Nanobody variants against profilin

The nanobody covered a largely helical surface of profilin, where the N-terminal and C-terminal helices lie together, flanked by the chain ends and a tryptophan-bearing loop. All structures and effects on binding described here were computed, not measured.

Profilin target: MSWDSYIDNLLAQAKDATGNCHADKACIIGLDGGAPWTSAGHACAVKLQPEECTKIANCFKNKDFTSFMSSGIHAEGEKYQFLREEDGKLVLGKKKDHGAITIQASKTALVIGHTKEGGQQGNTNKAVAVIAEYLESLGM

Starting nanobody: EVQLVESGGGLVQPGRSLTLSCAASGFTITDHVMGWYRQAPGKQRELVAAIGKRVIEYADSVKGRFTISRDNAKNSIYLQMNSLRPEDTALYYCAAFDGRRLKAYWGQGTQVTVSS

Structure prediction before any mutation:
């Protein structure tokens, strides 16, 4: 799948110097309406429910993250505690014993990475940024 | 050697149509995100349309007028440009993006000039 190869690259970027991969899943959705760019059929896809896609996209499109603060970030039916937002482009969340979620916007997309339980979210954040900034450089 | 070769550009009057073609060689486009970009004189190169397997993106300025398509059997992509306007005048580039390696390949471009 054309977009699905970006999941593979993101996960490779999330490896540390010892070869441990800190992210286990990723996806890309469109900023306008949350339409999936990556397939749910990829082995390492974050499988967002349709309402989760729409909610996340609307928050970023409007640069209004108050519902994340009050009700959490919902992904794959799990509720992640909102940690912070940066510049309307980056949102971080965590869920005890379930890992973390990183969302970063490009011009037209949202790149989403999941930090596995026991992993370092900083590695996932770097990997997500590489993909999001690459898409931005392409006008996407 | 990877190559992208654009064709179909030309001089046309406003309101007319053109079809651009991009033939790829040295790789199979099936696993790539493909795109059309354009660059007008004195401007930055901008995305016109992008196509993966499931998603088509269009610049707002061309929505409803331009259509991107792909033909994997011919290893080619196309841009149907309808209702052309003078502001569509630009050098149009084909691009291929390898997401696994984060690598981009570009053609040399085909000129489209829309002038009354």
């Amino acid at each position: 799948m054309s977009w699905d190869s970006y999941i593979d690259n993101l996960l490779a970027q999330a490896k540390d110097a010892t070869g441990n991969c800190h992210a286990d899943k990723a996806c890309i959705i469109g900023l306008d309406g949350g339409a999936p760019w990556t397939s749910a059929g990829h082995a390492c896809a974050v499988k967002l429910q349709p309402e989760e896609c729409t909610k996340i996209a609307n928050c970023f499109k409007n640069k209004d993250f108050t519902s994340f603060m009050s009700s959490g970030i919902h992904a794959e039916g799990e509720k992640y505690q909102f940690l912070r937002e940066e510049d309307g482009k980056l949102v971080l969340g965590k869920k005890k014993d379930h890992g973390a979620i990183t969302i970063q916007a490009s011009k037209t997309a949202l790149v989403i990475g999941h930090t596995k339980e026991g992993g370092q979210q900083g590695n996932t954040n770097k990997a997500v940024a590489v993909i999001a900034e690459y898409l931005e450089s392409l006008g996407m | 050697e990877v190559q992208l070769v654009e064709s179909g550009g030309g001089l046309v009057q406003p309101g007319r149509s053109l079809t651009l073609s991009c033939a790829a060689s040295g790789f199979t486009i099936t696993d790539h995100v493909m795109g059309w970009y354009r660059q007008a004189p004195g401007k930055q190169r901008e995305l016109v349309a992008a196509i993966g397997k499931r998603v088509i993106e269009y610049a707002d300025s061309v929505k409803g007028r331009f259509t991107i398509s792909r033909d994997n059997a011919k290893n080619s992509i196309y841009l149907q440009m309808n209702s052309l306007r003078p502001e569509d005048t630009a050098l149009y580039y084909c691009a291929a993006f390898d997401g696994r390696r984060l690598k981009a390949y570009w053609g040399q471009g085909t000129q489209v000039t829309v002038s009354s």

Residues are numbered sequentially along each chain, not by an antibody scheme, and all mutations were in the binder.

The first variant, V33Q+L102F, had far lower predicted affinity than the starting design. In CDR1, Gln33 kept valine's contacts with target Ser2 and Trp3 and added a hydrogen bond to the Trp3 backbone. In CDR3, Leu102 had rested against target Tyr6, Asn9, Ile131 and Tyr134, and phenylalanine exchanged Tyr6 for Val130. Binder Glu57 also lost its hydrogen bond to target Trp37. This variant could not separate the effects of the two mutations.

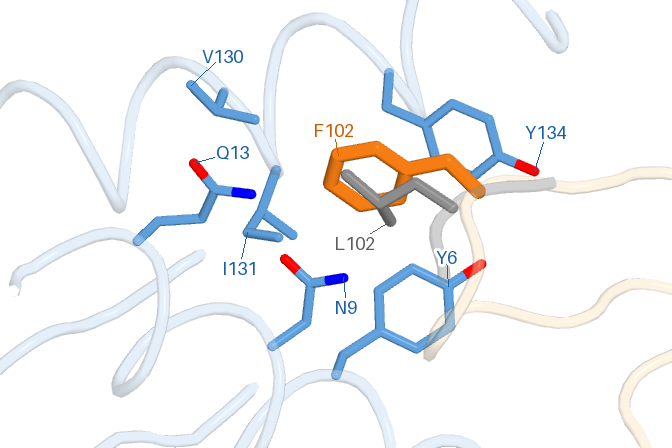
L102F is shown near target Tyr6, Val130 and Tyr134, with the old side chain gray, the new one orange and target residues blue. These views use one predicted model apiece and draw its polar contacts as dashes; the description keeps to bonds found in a majority of the models.

Adding E57L was predicted to tighten binding, and this variant became the best design so far. Glu57 in CDR2 had lain against target Trp37 and hydrogen-bonded to it. Leucine gave up that bond but touched both Trp37 and target Met140, suggesting that these hydrophobic side chains suited a nonpolar partner better than a carboxylate.

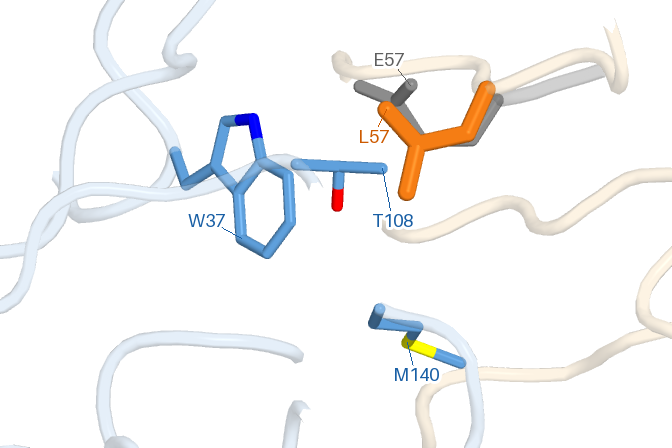
E57L is shown with target Trp37, Thr108 and Met140.

With L57Y+L102T, the modelled complex was far less stable than that of the E57L design. Tyr57 left target Trp37 and Met140 for Thr108, while the smaller, polar Thr102 retained only target Tyr134. Binder Arg100 also lost its salt bridge to target Asp8. A new one between binder Lys63 and target Asp32 apparently could not offset these losses.

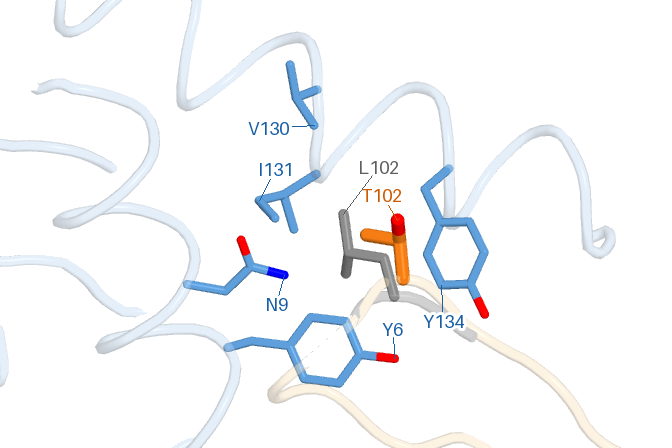
L102T is shown with target Tyr6, Asn9, Ile131 and Tyr134.

H32L neither raised nor lowered predicted affinity appreciably, and was not kept. His32 in CDR1 had only grazed target Ser2, whereas leucine lay against target Met1. A backbone hydrogen bond between binder Lys53 and target Ser2 disappeared, so a small gain and loss may have cancelled.

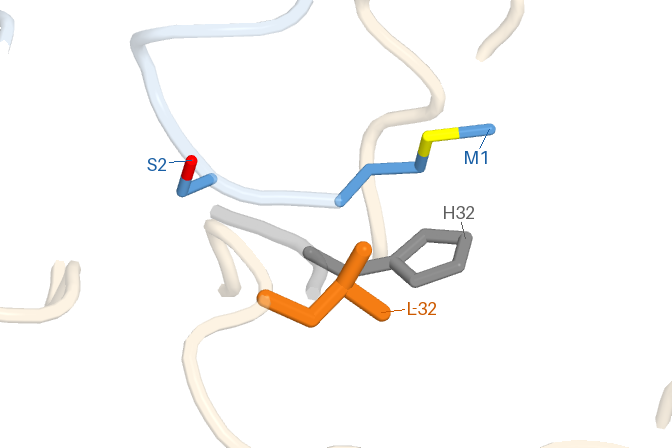
H32L is shown with target Met1 and Ser2.

Adding V55A was expected to leave binding about the same. Both valine and alanine at this CDR2 position contacted target Trp37, so valine's extra methyl groups seemed to contribute little. Valine was retained.

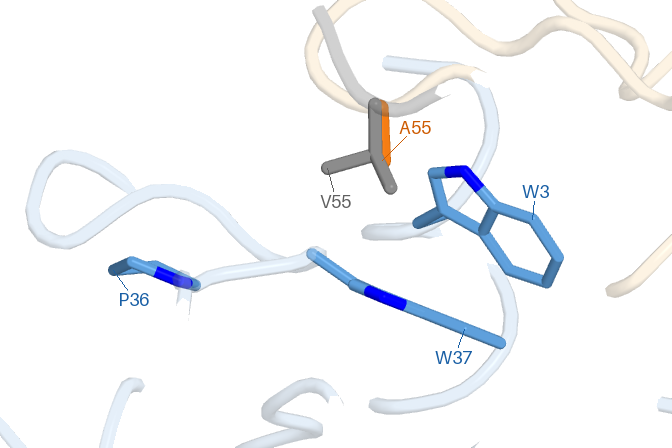
V55A is shown with target Trp3, Pro36 and Trp37.

When the binder acquired L57Y alone, the predicted complex was much less stable. Tyrosine again met target Thr108 in place of Trp37 and Met140. Its long, rigid ring probably could not settle where leucine had, and this mutation was sufficient for a large penalty.

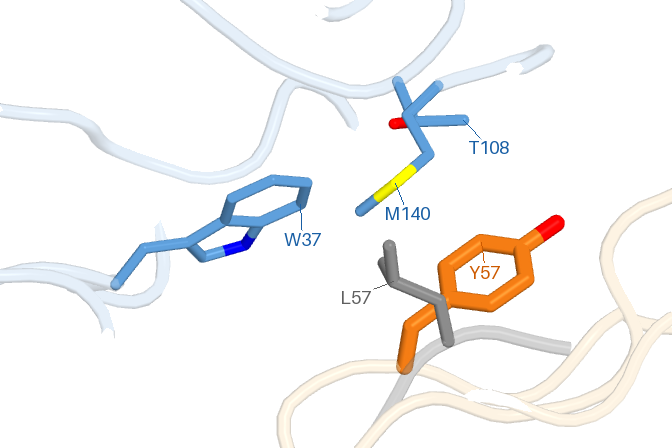
L57Y is shown with target Trp37, Thr108 and Met140.

L102F alone lowered predicted affinity relative to the best design so far. Phenylalanine kept target Asn9, Ile131 and Tyr134 but again traded Tyr6 for Val130. Both side chains are hydrophobic, so leucine's advantage probably lay in how its shape fitted between the two helices.

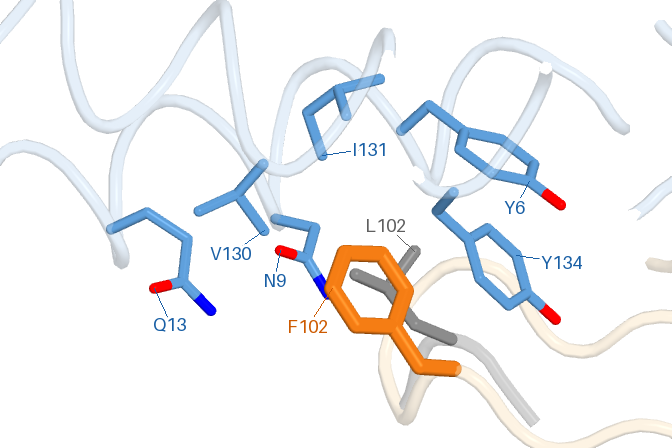
L102F is shown with target Tyr6, Asn9, Val130, Ile131 and Tyr134.

Adding D31Q+H32F tightened computed binding, and both mutations joined E57L in the best design so far. These CDR1 positions stayed at the margin before and after, residue 31 skimming target Met1 and Ser2 and residue 32 only Ser2. Binder Arg100 gained packing against target Asp8, but the contacts offered no clear explanation, and neither mutation could be credited alone.

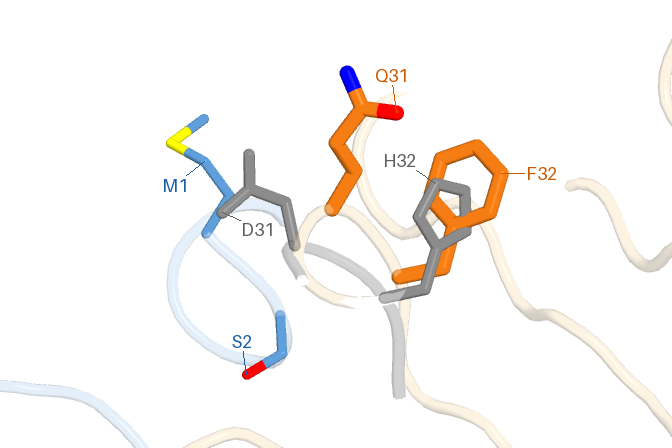
D31Q+H32F is shown with target Met1 and Ser2.

With G99M+R100Y in CDR3, the complex was predicted to be far less stable. Gly99 had lightly brushed target Ser5, Tyr6 and Asn9, whereas methionine pressed against target Trp3 and Tyr6. Tyr100 kept a backbone hydrogen bond to target Asn9 but lost arginine's backbone bond to Ser5 and salt bridge to Asp8. Either added bulk beside the helix or the lost polar contacts could have been responsible.

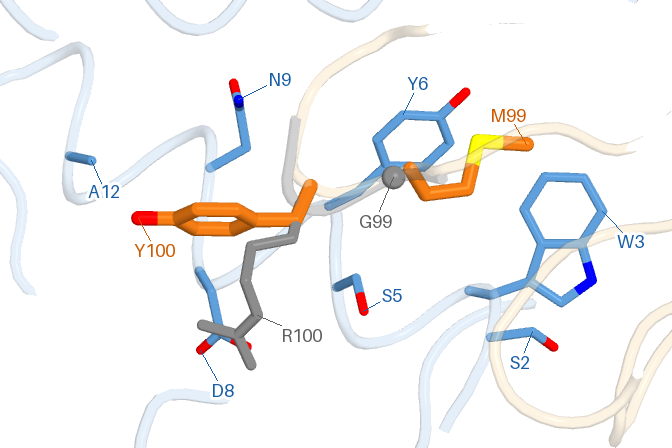
G99M+R100Y is shown with target Trp3, Ser5, Tyr6, Asp8 and Asn9.

R54D left predicted affinity essentially unchanged and was not carried forward. Arg54 in CDR2 had hydrogen-bonded to the backbone of target Thr38 and touched Ser39, while aspartate made no persistent contact. Tolerance of a charge reversal suggested that these peripheral interactions mattered little.

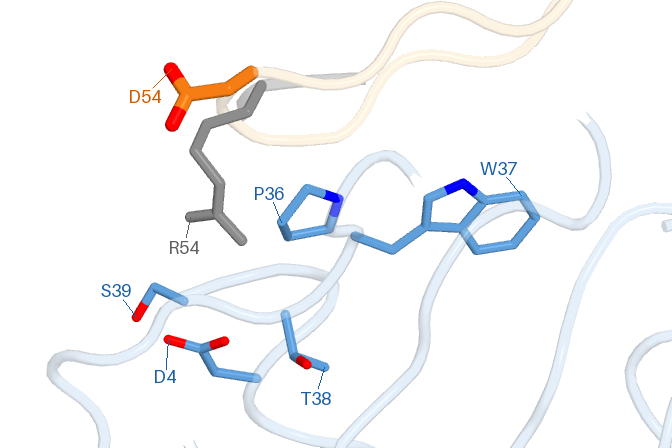
R54D is shown with target Trp37, Thr38 and Ser39.

Adding G52I was predicted to weaken binding greatly. Gly52 in CDR2 had scarcely met target Ser2 and Trp3. Isoleucine packed against Trp3, but target Ser2 lost its backbone hydrogen bond with binder Lys53 and bonded to binder Thr30 and Phe32 instead. The added bulk probably disturbed the close approach of CDR2 to the target's N-terminus.

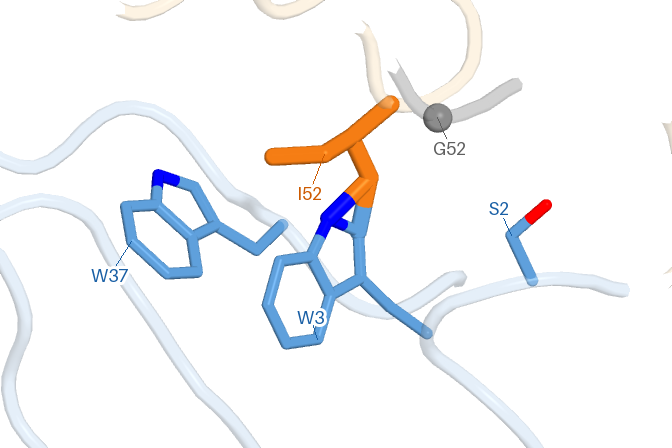
G52I is shown with target Ser2, Trp3 and Trp37.

Once the binder acquired K53G, the modelled complex was more stable, and this variant became the best design so far. Gly53 preserved the backbone hydrogen bond to target Ser2. Target Trp3 gained a backbone hydrogen bond with binder Gly52 and a contact with binder Val55. Glycine's small size and conformational freedom may have let CDR2 settle closer.

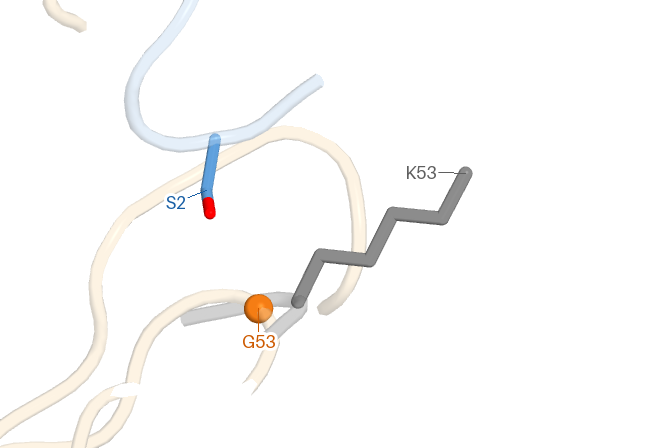
K53G is shown with target Ser2.

T30Y left predicted affinity near that of the K53G design and was not kept. Threonine and tyrosine at this CDR1 position both made only glancing contact with target Met1 and Ser2, so the ring apparently found no additional surface to cover.

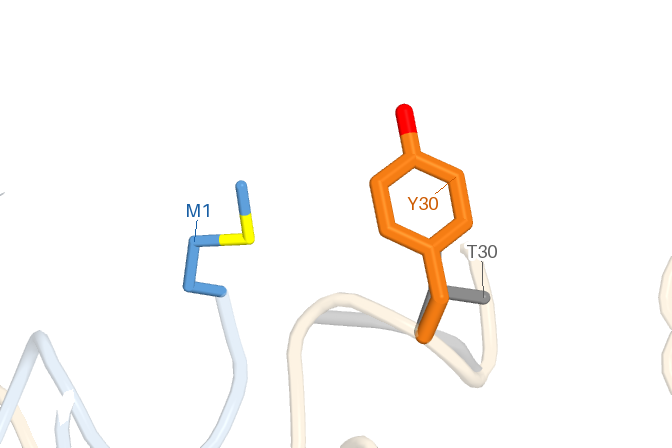
T30Y is shown with target Met1.

Adding R100Y alone made little difference to computed binding, and arginine stayed. Tyrosine lost the salt bridge to target Asp8 but lay against Ser5 and Asp8 and kept the backbone hydrogen bond to Asn9. The charge therefore seemed dispensable. This pointed to methionine as the likelier liability in G99M+R100Y, although that variant had lacked K53G.

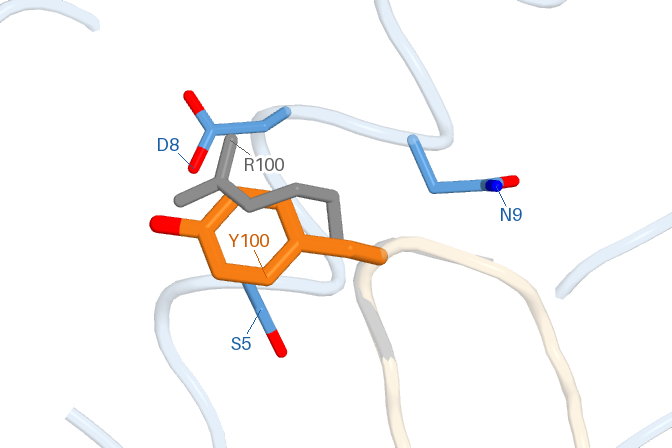
R100Y is shown with target Ser5, Asp8 and Asn9.

With G99D+R100F, the predicted complex was less stable. Asp99 replaced glycine's faint contacts with packing against target Ser5 and Tyr6 and a hydrogen bond to Tyr6. Phe100 touched target Asp8 and Asn9 without the salt bridge. Because a similar ring had been tolerated at position 100, crowding or partial burial of charge at 99 was the more plausible cause, though it was not isolated.

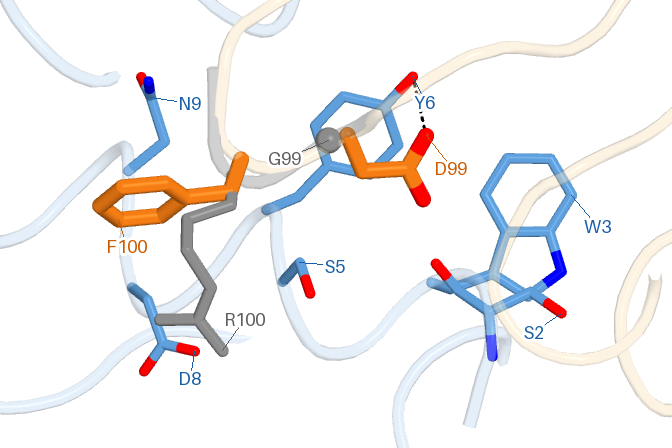
G99D+R100F is shown with target Ser5, Tyr6, Asp8 and Asn9.

V55T neither raised nor lowered predicted affinity noticeably, and was set aside. Threonine, similar to valine in shape but more polar, kept the contact with target Trp37 and lost that with Trp3. As with alanine, the position appeared tolerant of small side chains.

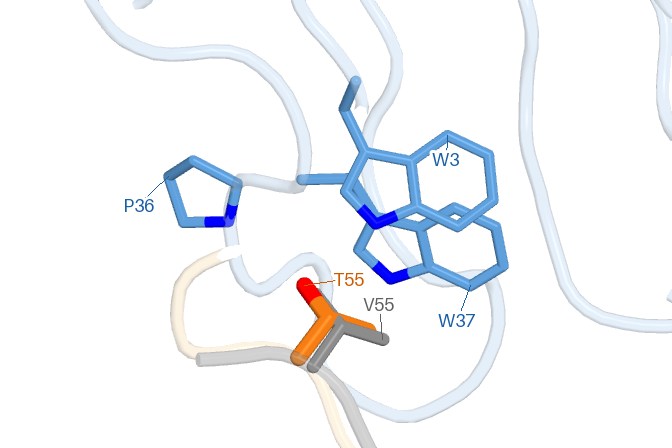
V55T is shown with target Trp3, Pro36 and Trp37.

Adding Q31D+R100Y was expected to leave binding much as it was, and neither mutation was kept. The restored Asp31, like glutamine, hardly reached target Met1 and Ser2, and Tyr100 again lay on target Ser5 and Asp8 without a salt bridge. Gln31 thus seemed unnecessary here, hinting that Phe32 mattered more in D31Q+H32F, although H32F was never tested alone.

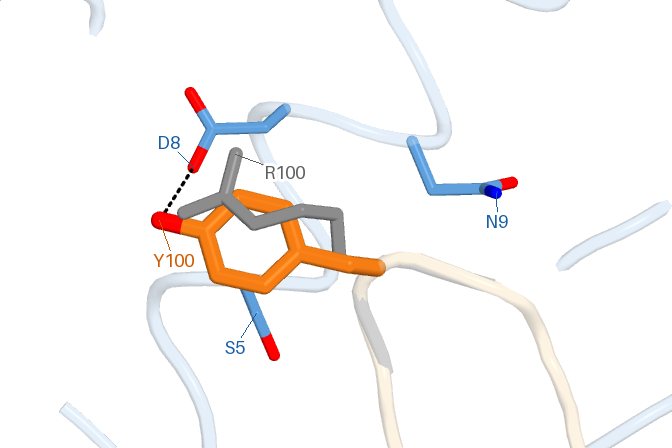
R100Y is shown beside target Ser5, Asp8 and Asn9.

When the binder acquired G52L+L102T, the modelled complex was far less stable. Leu52 contacted target Ser2 and Trp3, but the backbone hydrogen bonds from binder positions 52 and 53 to those residues were lost. Thr102 again kept only target Tyr134. Both crowding in CDR2 and reduced packing in CDR3 may have contributed.

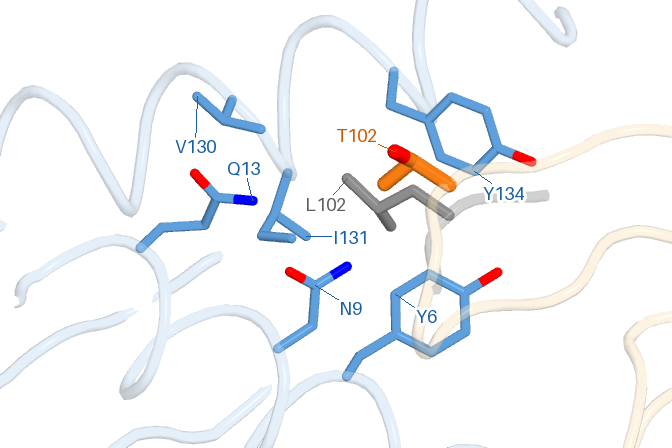
L102T is shown with target Tyr6, Asn9, Ile131 and Tyr134.

The best design overall carried D31Q+H32F+K53G+E57L. It was predicted to bind far better than the starting design, and its interface was modelled with confidence.

Final nanobody: EVQLVESGGGLVQPGRSLTLSCAASGFTITQFVMGWYRQAPGKQRELVAAIGGRVILYADSVKGRFTISRDNAKNSIYLQMNSLRPEDTALYYCAAFDGRRLKAYWGQGTQVTVSS

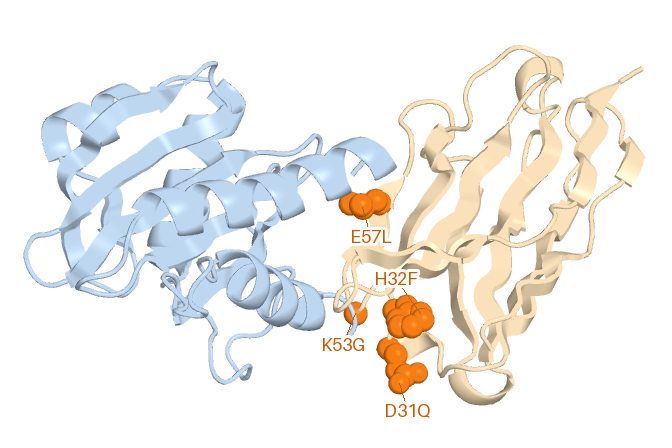
The whole final complex is shown with profilin pale blue, the nanobody pale orange and the side chains that differ from the start as orange spheres.

Overall, the predictions favored medium-sized aliphatic side chains at two binder positions: Leu57 against target Trp37 and Met140, and Leu102 across target Tyr6, Asn9, Ile131 and Tyr134. They favored glycine at binder positions 52 and 53, whose backbones bonded to target Trp3 and Ser2, and the Gln31 and Phe32 pair at the edge. Binder Val33 covered target Ser2 and Trp3, while binder Tyr37 and Phe97 met the target's C-terminal end around Leu138, although their individual contributions were untested.

The predictions argued against glutamate or tyrosine at binder position 57, phenylalanine at 102 and bulk at 52. Threonine at 102 and replacements for Gly99 also looked unfavorable, but only in paired mutations. Positions 30, 54 and 55 tolerated the substitutions tried, and position 100 accepted arginine or tyrosine. On this surface, the models favored well-fitted nonpolar side chains and a close backbone approach over added bulk or extra side-chain hydrogen bonds.